# Side-chain swaps in an antibody Fv against a Virgibacillus iron-sulfur cluster biosynthesis family protein

Target sequence: MKLAITESALERLQAVGANRYANLLLWYDIEGCGCGVNGVNRILFTNDMKDTYKKVDNNSDFCVWVPEQQMIFFAEEMTLERRGGLLRLKSASEMLNAFISPQSLLDFPEQIKS

Starting heavy (HC) and light (LC) chains, each numbered sequentially: VH: QVQLQESGPGLVKPSETLSLTCTVSGGSIKFSTFSWIRQPPGKGLEWIGYIKYFVLTNYNPSLKSRVTISVDTAKNQFSLNLNSVTAADTAVYYCARTSSYDINDYEVDAGLGVWGQGTPVTVSS VL: DIVMTQSPLSLPVTPGEPASMSCRSSQSLVDFDGDNRLDWYLQKPGQSPQLLIYLASNRESGVSDRFSGSGSGTNFTLKISRVEAEDVGVYYCMQSLQTPYTFGPGTKVDIK

Modelled complex:
């Protein structure tokens, strides 16, 4: 699993969390959806690591991770890029999340806290 | 100002492997997309493949079984290997860098804005 | 694969006069952002290709304002307002909407 991060997206990540976090977690969030059918692909800064997290190769100094059981909700090759004040995560074939706010990078869902 | 320079042998025998290197100066290969393109004598341009942000590769399906693009970040270089060459692989080979623009407050990668000078390769007995 | 075609394949020109050429794609080149993923390149005799126009209508830095690109979807035009002798060469369009990226066959511009 690989994540390409554009330079402008990396600048945004560094502005939000580089002094406080070394790790990014790809997370499939069903709590944020509320619909019960589909979750939301998120990116989160974290210092809380679990043995079930798998490493995602990337082009930055951040370590990127994904929970093993959630890998099926992501793609083998992904790009994180900037769009105005937001980030977006895509694969070659689909937009996984078009609206990633800087605030959402720090907004931990209850599933991670447990 | 990014500059690209192709290097490698000008003559390769049939059935052997063509190996070319593109040296990147004035910029990092970590945050750019780099392509290989070829042009047979007197003919048009054919895209071979790219390496994107040194982690993502994509190849022209017409060449996919024979082509590999790799990167050496320490040397700021990327390379083309084309296996089992024939006379049909005779061409000028170019490396090129995709430009990045900020348009209407969003980032876009578009246009092969920087090209190497090209290196002629002949496949002959 | 997206097939790219260009017309005319040969374009004799007179210096000082305008010139126009077209590029067509087998499917729409509009991406998620509404950008037309179509570039124009000039290959002068004995040289590497050089970027003239990106995303259908944006002139690359350092390219003369005599060049302009237009069009959308499947149908694109490159115009030269006043041809100069240095404009001689082969003009290629290329799509970058999806891999494999594909070039048109080129329009060869020569002085009459």
């Amino acid at each position: 699993m690989k994540l390409a991060i554009t330079e402008s997206a990396l600048e945004r990540l560094q502005a939000v969390g580089a002094n406080r976090y070394a790790n990014l977690l790809l997370w499939y969030d069903i709590e944020g959806c509320g619909c019960g059918v589909n979750g939301v692909n998120r990116i989160l800064f974290t210092n809380d690591m679990k043995d079930t997290y798998k490493k995602v190769d990337n082009n930055s100094d951040f370590c990127v991770w994904v929970p093993e059981q959630q890998m099926i909700f992501f793609a083998e090759e992904m790009t994180l890029e900037r769009r105005g004040g937001l980030l977006r995560l895509k694969s070659a074939s689909e937009m996984l999340n078009a609206f990633i706010s800087p605030q959402s990078l720090l907004d931990f869902p209850e599933q991670i806290k447990s | 100002q990014v500059q690209l320079q192709e290097s490698g042998p000008g003559l390769v025998k049939p059935s052997e492997t063509l190996s070319l290197t593109c040296t990147v100066s004035g910029g990092s290969i970590k945050f750019s997309t780099f392509s290989w393109i070829r042009q047979p004598p007197g003919k048009g341009l054919e895209w071979i493949g790219y390496i994107k942000y040194f982690v993502l590769t994509n190849y022209n399906p017409s060449l996919k079984s024979r082509v590999t693009i790799s990167v050496d970040t320490a040397k700021n270089q990327f390379s083309l290997n084309l296996n089992s060459v024939t006379a049909a692989d005779t061409a000028v080979y170019y490396c090129a860098r995709t430009s990045s623009y900020d348009i209407n407050d969003y980032e876009v990668d578009a246009g092969l804005g920087v090209w190497g000078q090209g290196t002629p390769v002949t496949v002959s007995s | 694969d997206i097939v790219m075609t260009q017309s005319p394949l040969s374009l004799p020109v007179t210096p000082g006069e305008p010139a126009s050429m077209s590029c067509r794609s087998s499917q729409s080149l509009v991406d998620f952002d509404g950008d037309n993923r179509l570039d124009w390149y000039l290959q002068k005799p004995g040289q590497s290709p050089q970027l003239l126009i990106y995303l259908a209508s944006n002139r690359e830095s350092g390219v003369s304002d005599r060049f302009s690109g237009s069009g959308s979807g499947t149908n694109f035009t490159l115009k030269i307002s006043r041809v100069e002798a240095e404009d001689v060469g082969v003009y290629y369009c290329m799509q970058s909407l999806q891999t494999p990226y594909t070039f048109g066959p080129g329009t060869k511009v020569d002085i009459k």

Every structure and outcome here is a prediction, and none rests on a measurement.

## LC D33→M

For LC D33→M, the predicted result against the target is essentially no change from the starting design. The aspartate forms salt bridges with target R83 and R88, whereas methionine lies against target M95. New packing by HC Y106 and LC F32 may help offset the lost charge pairing. The starting design remains the current lead.

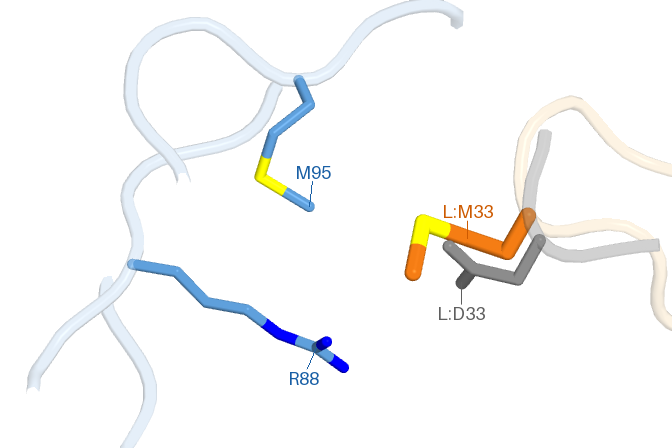
LC D33→M near target R88 and M95, with the old binder laid onto the new pose, the old side chain gray, the new one orange and target residues blue. Throughout, dashed lines are the polar contacts of just the one model drawn; the description keeps to bonds found in a majority of the models.

## HC F54→R / LC F32→M

The predicted affinity class for HC F54→R / LC F32→M is improved. HC F54 rests on target N59, while arginine hydrogen-bonds to the backbone of target N58, plausibly a better match for this polar loop. LC F32 packs against target M95, and its flexible replacement only grazes the stretch from S91 to M95. Their separate contributions are unknown, and both swaps enter the current lead.

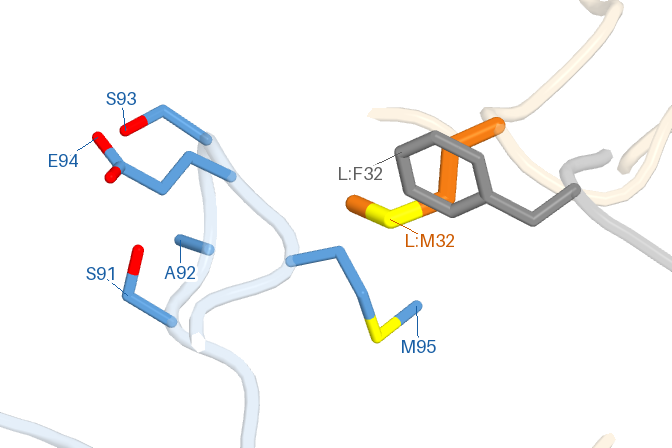
LC F32→M beside target S91 through M95.

## HC R54→P

According to the prediction, the HC R54→P variant binds the target worse than the current lead. Proline contacts target L3, A4, N58 and N59 but gives up arginine's hydrogen bond to N58. Its backbone bonds to target K2, while neighboring HC V55 loses its own bond there. The rigid ring probably shifts the loop, so extra contacts need not mean a better fit. Arginine stays.

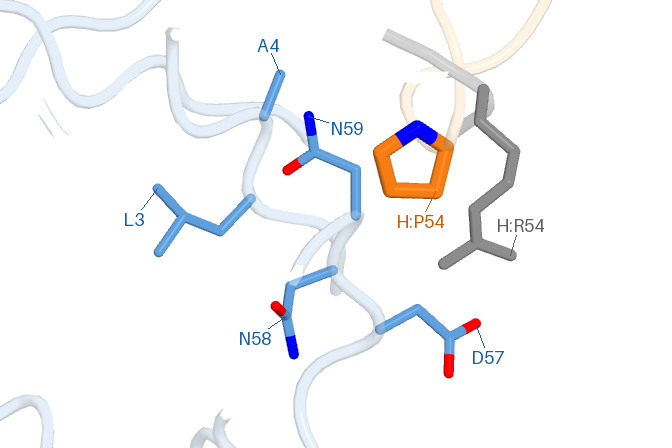
HC R54→P with target L3, A4 and D57 through N59.

## HC F34→W

Introduce HC F34→W and the expected result is an improvement in binding. Neither ring makes steady contact with the target. However, HC F31 gains packing on target T6, and HC D105 recovers a backbone hydrogen bond involving target R82. The larger ring may support the binding loops from behind. This candidate becomes the current lead.

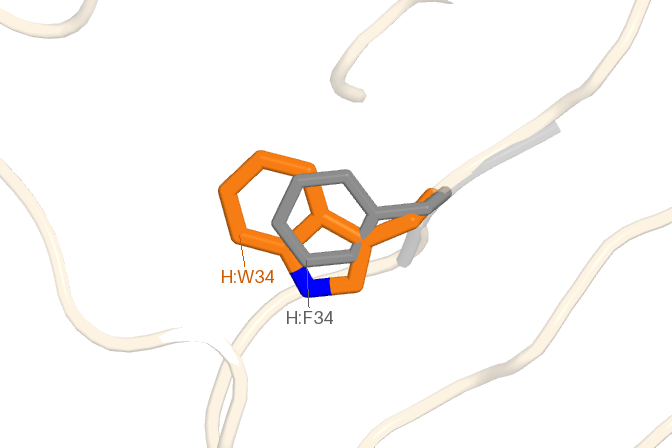
HC F34→W, with no target residue close enough to be drawn.

## HC F31→Y / LC M32→I

For HC F31→Y / LC M32→I, the prediction is a regression from the current lead. Tyrosine keeps phenylalanine's contacts with target E7 and L10 but loses T6. LC M32, which in the current lead lies along target S93, E94 and M95, gives way to a shorter, branched residue that just brushes M95. Reduced packing at either site could explain the decline, and neither swap is kept.

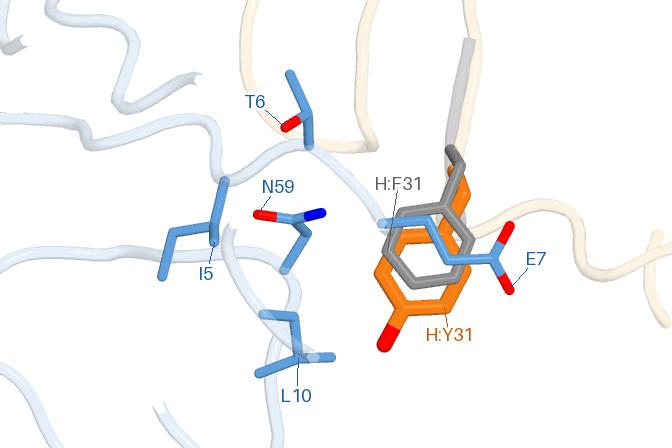
HC F31→Y among target I5, T6, E7, L10 and N59.

## HC T57→R / HC Y106→D

HC T57→R / HC Y106→D falls in the compromised class for predicted affinity. HC T57 only skims target E77, and arginine finds no steady partner. At HC 106, packing against target R83 is exchanged for salt bridges with R83 and R88. That looks complementary, but HC Y53 loses its hold on target A4, I5 and T6, and HC R54 nears the like-charged target K55. These changes may outweigh the new ion pairs. The current lead stands.

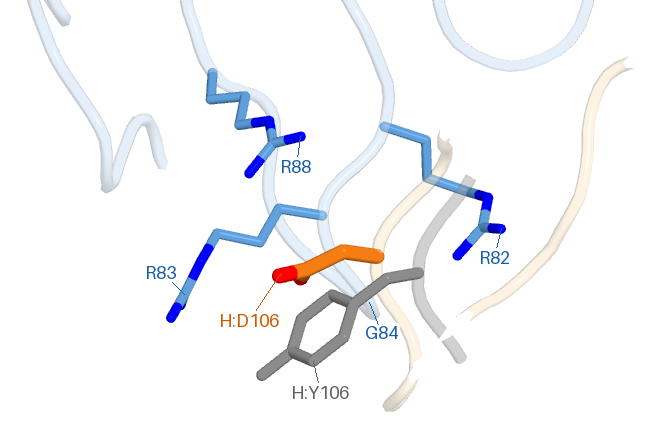
HC Y106→D with target R82, R83, G84 and R88.

## HC Y53→L / LC D33→Q

The HC Y53→L / LC D33→Q variant is predicted to bind worse than the current lead. Leucine preserves the packing on target A4, I5 and T6 and adds a backbone hydrogen bond with N59. Neutral glutamine loses the salt bridges to target R83 and R88. Since methionine is tolerated at LC 33, the missing charge is unlikely to be the whole explanation. HC K30 and HC R54 also lose their hydrogen bonds to the target's N58–N59 loop. Both swaps are dropped.

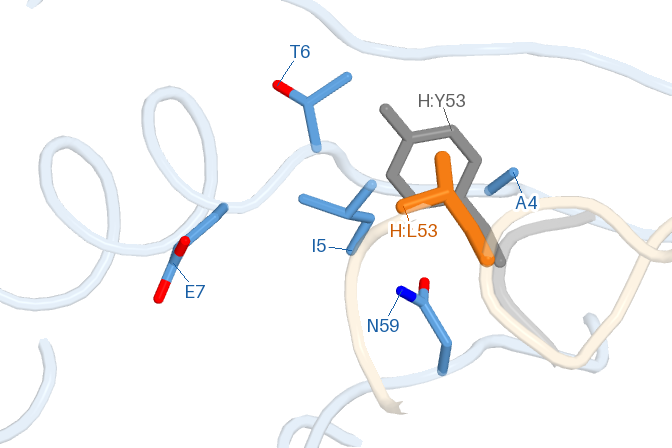
HC Y53→L against target A4 through E7 and N59.

## HC L56→H / HC D102→Y

Introduce HC L56→H / HC D102→Y and modelled binding declines sharply. Leucine covers target K2, A4 and E77, but the more polar histidine touches only E77. Tyrosine packs on and hydrogen-bonds to target R82, yet cannot pair with its charge as aspartate does. HC Y53 again leaves target A4 through T6. Either swap could be responsible, and neither is carried forward.

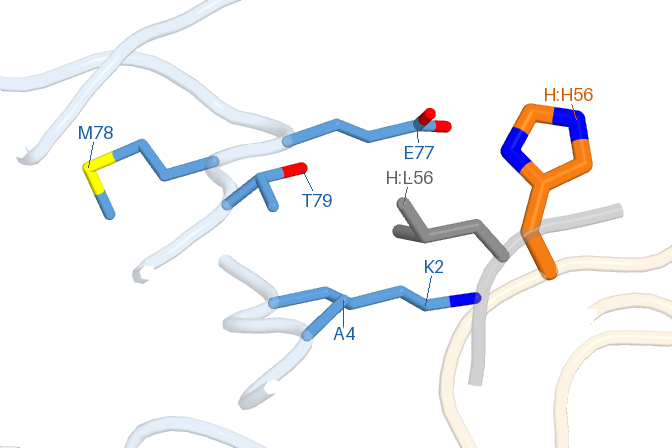
HC L56→H near target K2, A4 and E77 through T79.

## HC T57→S / HC D105→P

For HC T57→S / HC D105→P, the computed result is a large regression from the current lead. Serine loses only a faint contact with target E77. Proline keeps the backbone hydrogen bond to target G84 but loses aspartate's packing there, along with its salt bridge and backbone bond to R82. HC Y53 also loses its packing. The proline is the likelier cause, though it is not tested alone. The current lead is unchanged.

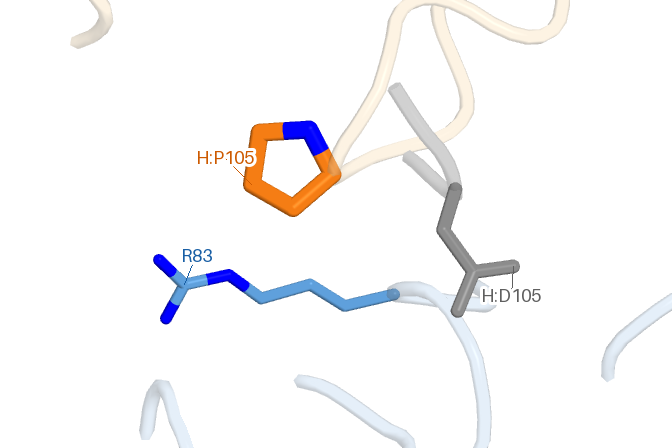
HC D105→P near target R83, with the old binder laid onto the new pose.

## HC F31→I / HC L56→R

Predicted affinity for HC F31→I / HC L56→R is severely compromised. The swaps remove the ring that covers target T6, E7 and L10 and the leucine that meets K2, A4 and E77. This candidate cannot be placed on the target with confidence, so new contacts offer no explanation. It is set aside.

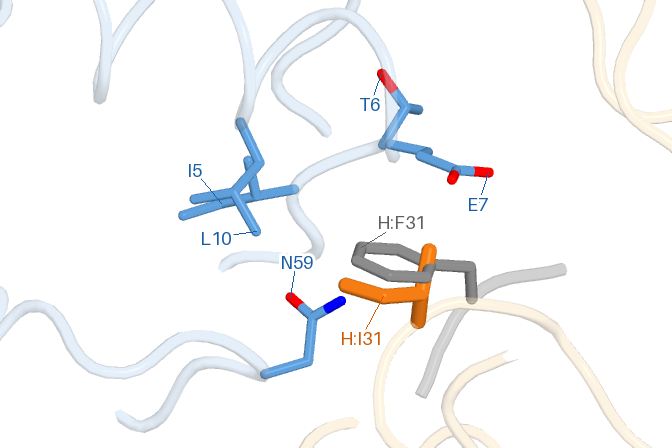
HC F31→I with target I5, T6, E7, L10 and N59.

## HC R54→F / HC V55→Y

According to the prediction, HC R54→F / HC V55→Y binds far worse than the current lead. Phenylalanine still touches target N59 but cannot hydrogen-bond to N58. Tyrosine retains valine's backbone bond with target K2 and adds hydrogen bonds to the L3 and A4 backbone, but no longer packs on A4 or D57. HC Y53 loses target I5 and HC L56 loses target A4, suggesting that the added bulk displaces its neighbors. Neither swap is kept.

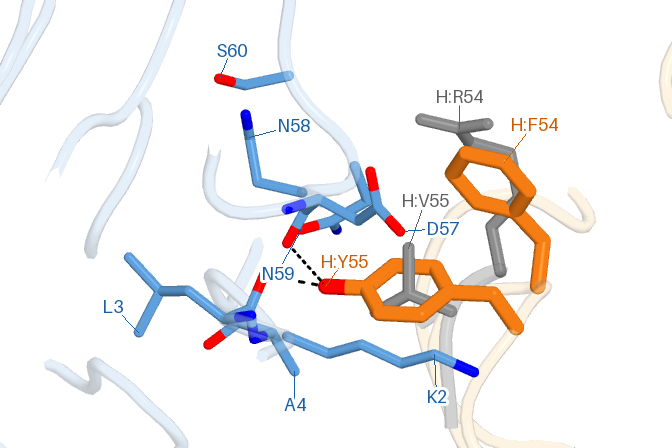
HC R54→F and HC V55→Y with target K2 through A4 and D57 through S60.

## HC K30→R / HC Y53→D

Introduce HC K30→R / HC Y53→D and predicted binding hardly shifts. Arginine keeps lysine's backbone hydrogen bond with target N59. Aspartate touches target A4 but loses tyrosine's contacts with I5 and T6. The contacts do not show why this is tolerated: arginine may compensate, or the ring may be dispensable. The current lead stays.

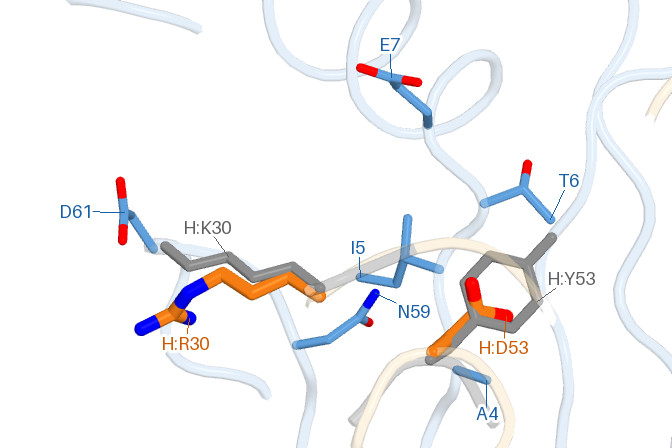
HC K30→R and HC Y53→D with target A4 through E7, N59 and D61.

## HC K30→R / HC L56→I

For HC K30→R / HC L56→I, the prediction is an improvement on the current lead. The bond between HC 30 and target N59 persists. Isoleucine stays against target K2 and E77, whose side chains have nonpolar stems suited to an aliphatic partner, but loses A4. No new contact accounts for the gain, and neither swap can take sole credit. Both join the current lead.

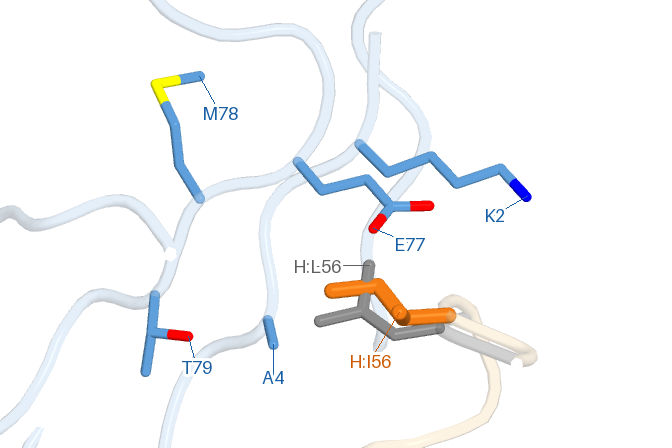
HC L56→I near target K2, A4 and E77 through T79.

## HC Y53→T / HC R54→K

The expected affinity class for HC Y53→T / HC R54→K is compromised. Threonine holds target A4 and N59 but loses I5 and T6. Lysine settles on target N59, where the current lead's arginine makes only light contact. HC K52 gains a hydrogen bond to target T79, while HC D105 stops packing on target G84. Lost packing may contribute, although aspartate at HC 53 sheds similar contacts without a clear penalty. Both swaps are dropped.

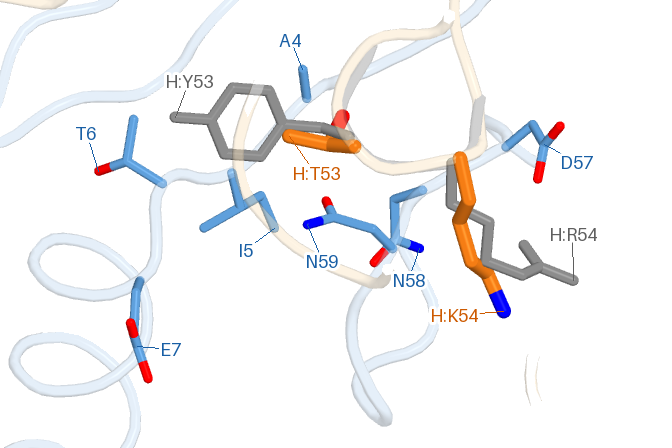
HC Y53→T and HC R54→K with target A4 through E7 and D57 through N59.

## HC V55→L / HC I56→R

The HC V55→L / HC I56→R variant is computed to bind far worse than the current lead. Leucine keeps the backbone bond with target K2 and trades contact with D57 for N59. Arginine forms a salt bridge with target E77 but leaves K2, whose charge may repel it. HC Y53 again loses target A4 through T6, hinting that the larger residues unseat the loop. Neither is retained.

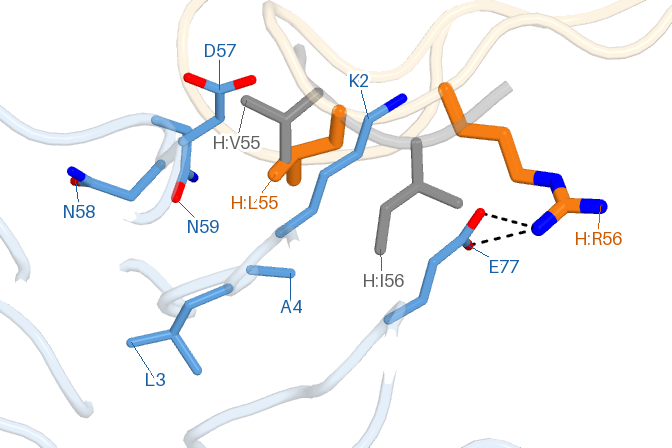
HC V55→L and HC I56→R with target K2 through A4, D57 through N59 and E77.

## The final design

The best design overall carries HC K30→R / HC F34→W / HC F54→R / HC L56→I / LC F32→M. It is predicted to bind far better than the starting design, with a confidently modelled interface.

Final sequences: VH: QVQLQESGPGLVKPSETLSLTCTVSGGSIRFSTWSWIRQPPGKGLEWIGYIKYRVITNYNPSLKSRVTISVDTAKNQFSLNLNSVTAADTAVYYCARTSSYDINDYEVDAGLGVWGQGTPVTVSS VL: DIVMTQSPLSLPVTPGEPASMSCRSSQSLVDMDGDNRLDWYLQKPGQSPQLLIYLASNRESGVSDRFSGSGSGTNFTLKISRVEAEDVGVYYCMQSLQTPYTFGPGTKVDIK

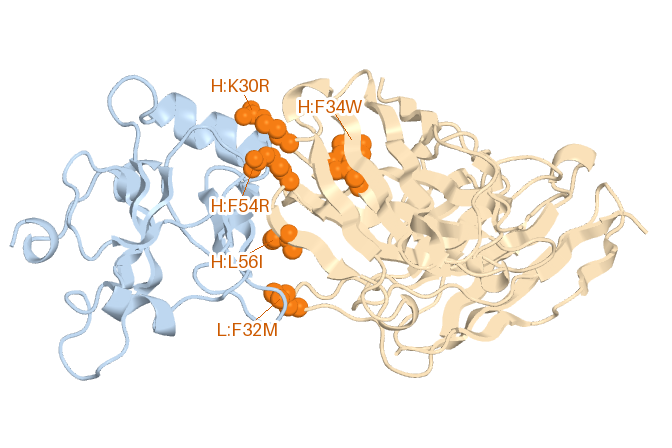
The whole final complex, with the target pale blue, the binder pale orange and side chains that differ from the start as orange spheres.

## What this target wants

Along target K2 through L10 and the nearby N58–N59 loop, the predictions favor close packing: phenylalanine at HC 31, compact valine at HC 55 and an aliphatic residue, such as isoleucine, at HC 56. Tyrosine at HC 53 covers target A4 through T6, though it may be replaceable. Arginines suit HC 30 and HC 54, and tryptophan at HC 34 appears to help indirectly.

Around target R82 and R83, they favor keeping the aspartates at HC 102 and HC 105 and the tyrosine at HC 106, with HC E107 hydrogen-bonding to target T6 and S8. Flexible methionine at LC 32 suits target S93 and E94, while the salt bridge from LC D33 to target R88 appears optional.

The predictions argue against proline at HC 54 or HC 105, extra bulk at HC 55, and histidine or arginine at HC 56, although only the HC 54 proline is tested alone. They also disfavor candidates that gain a salt bridge while the neighboring packing comes apart.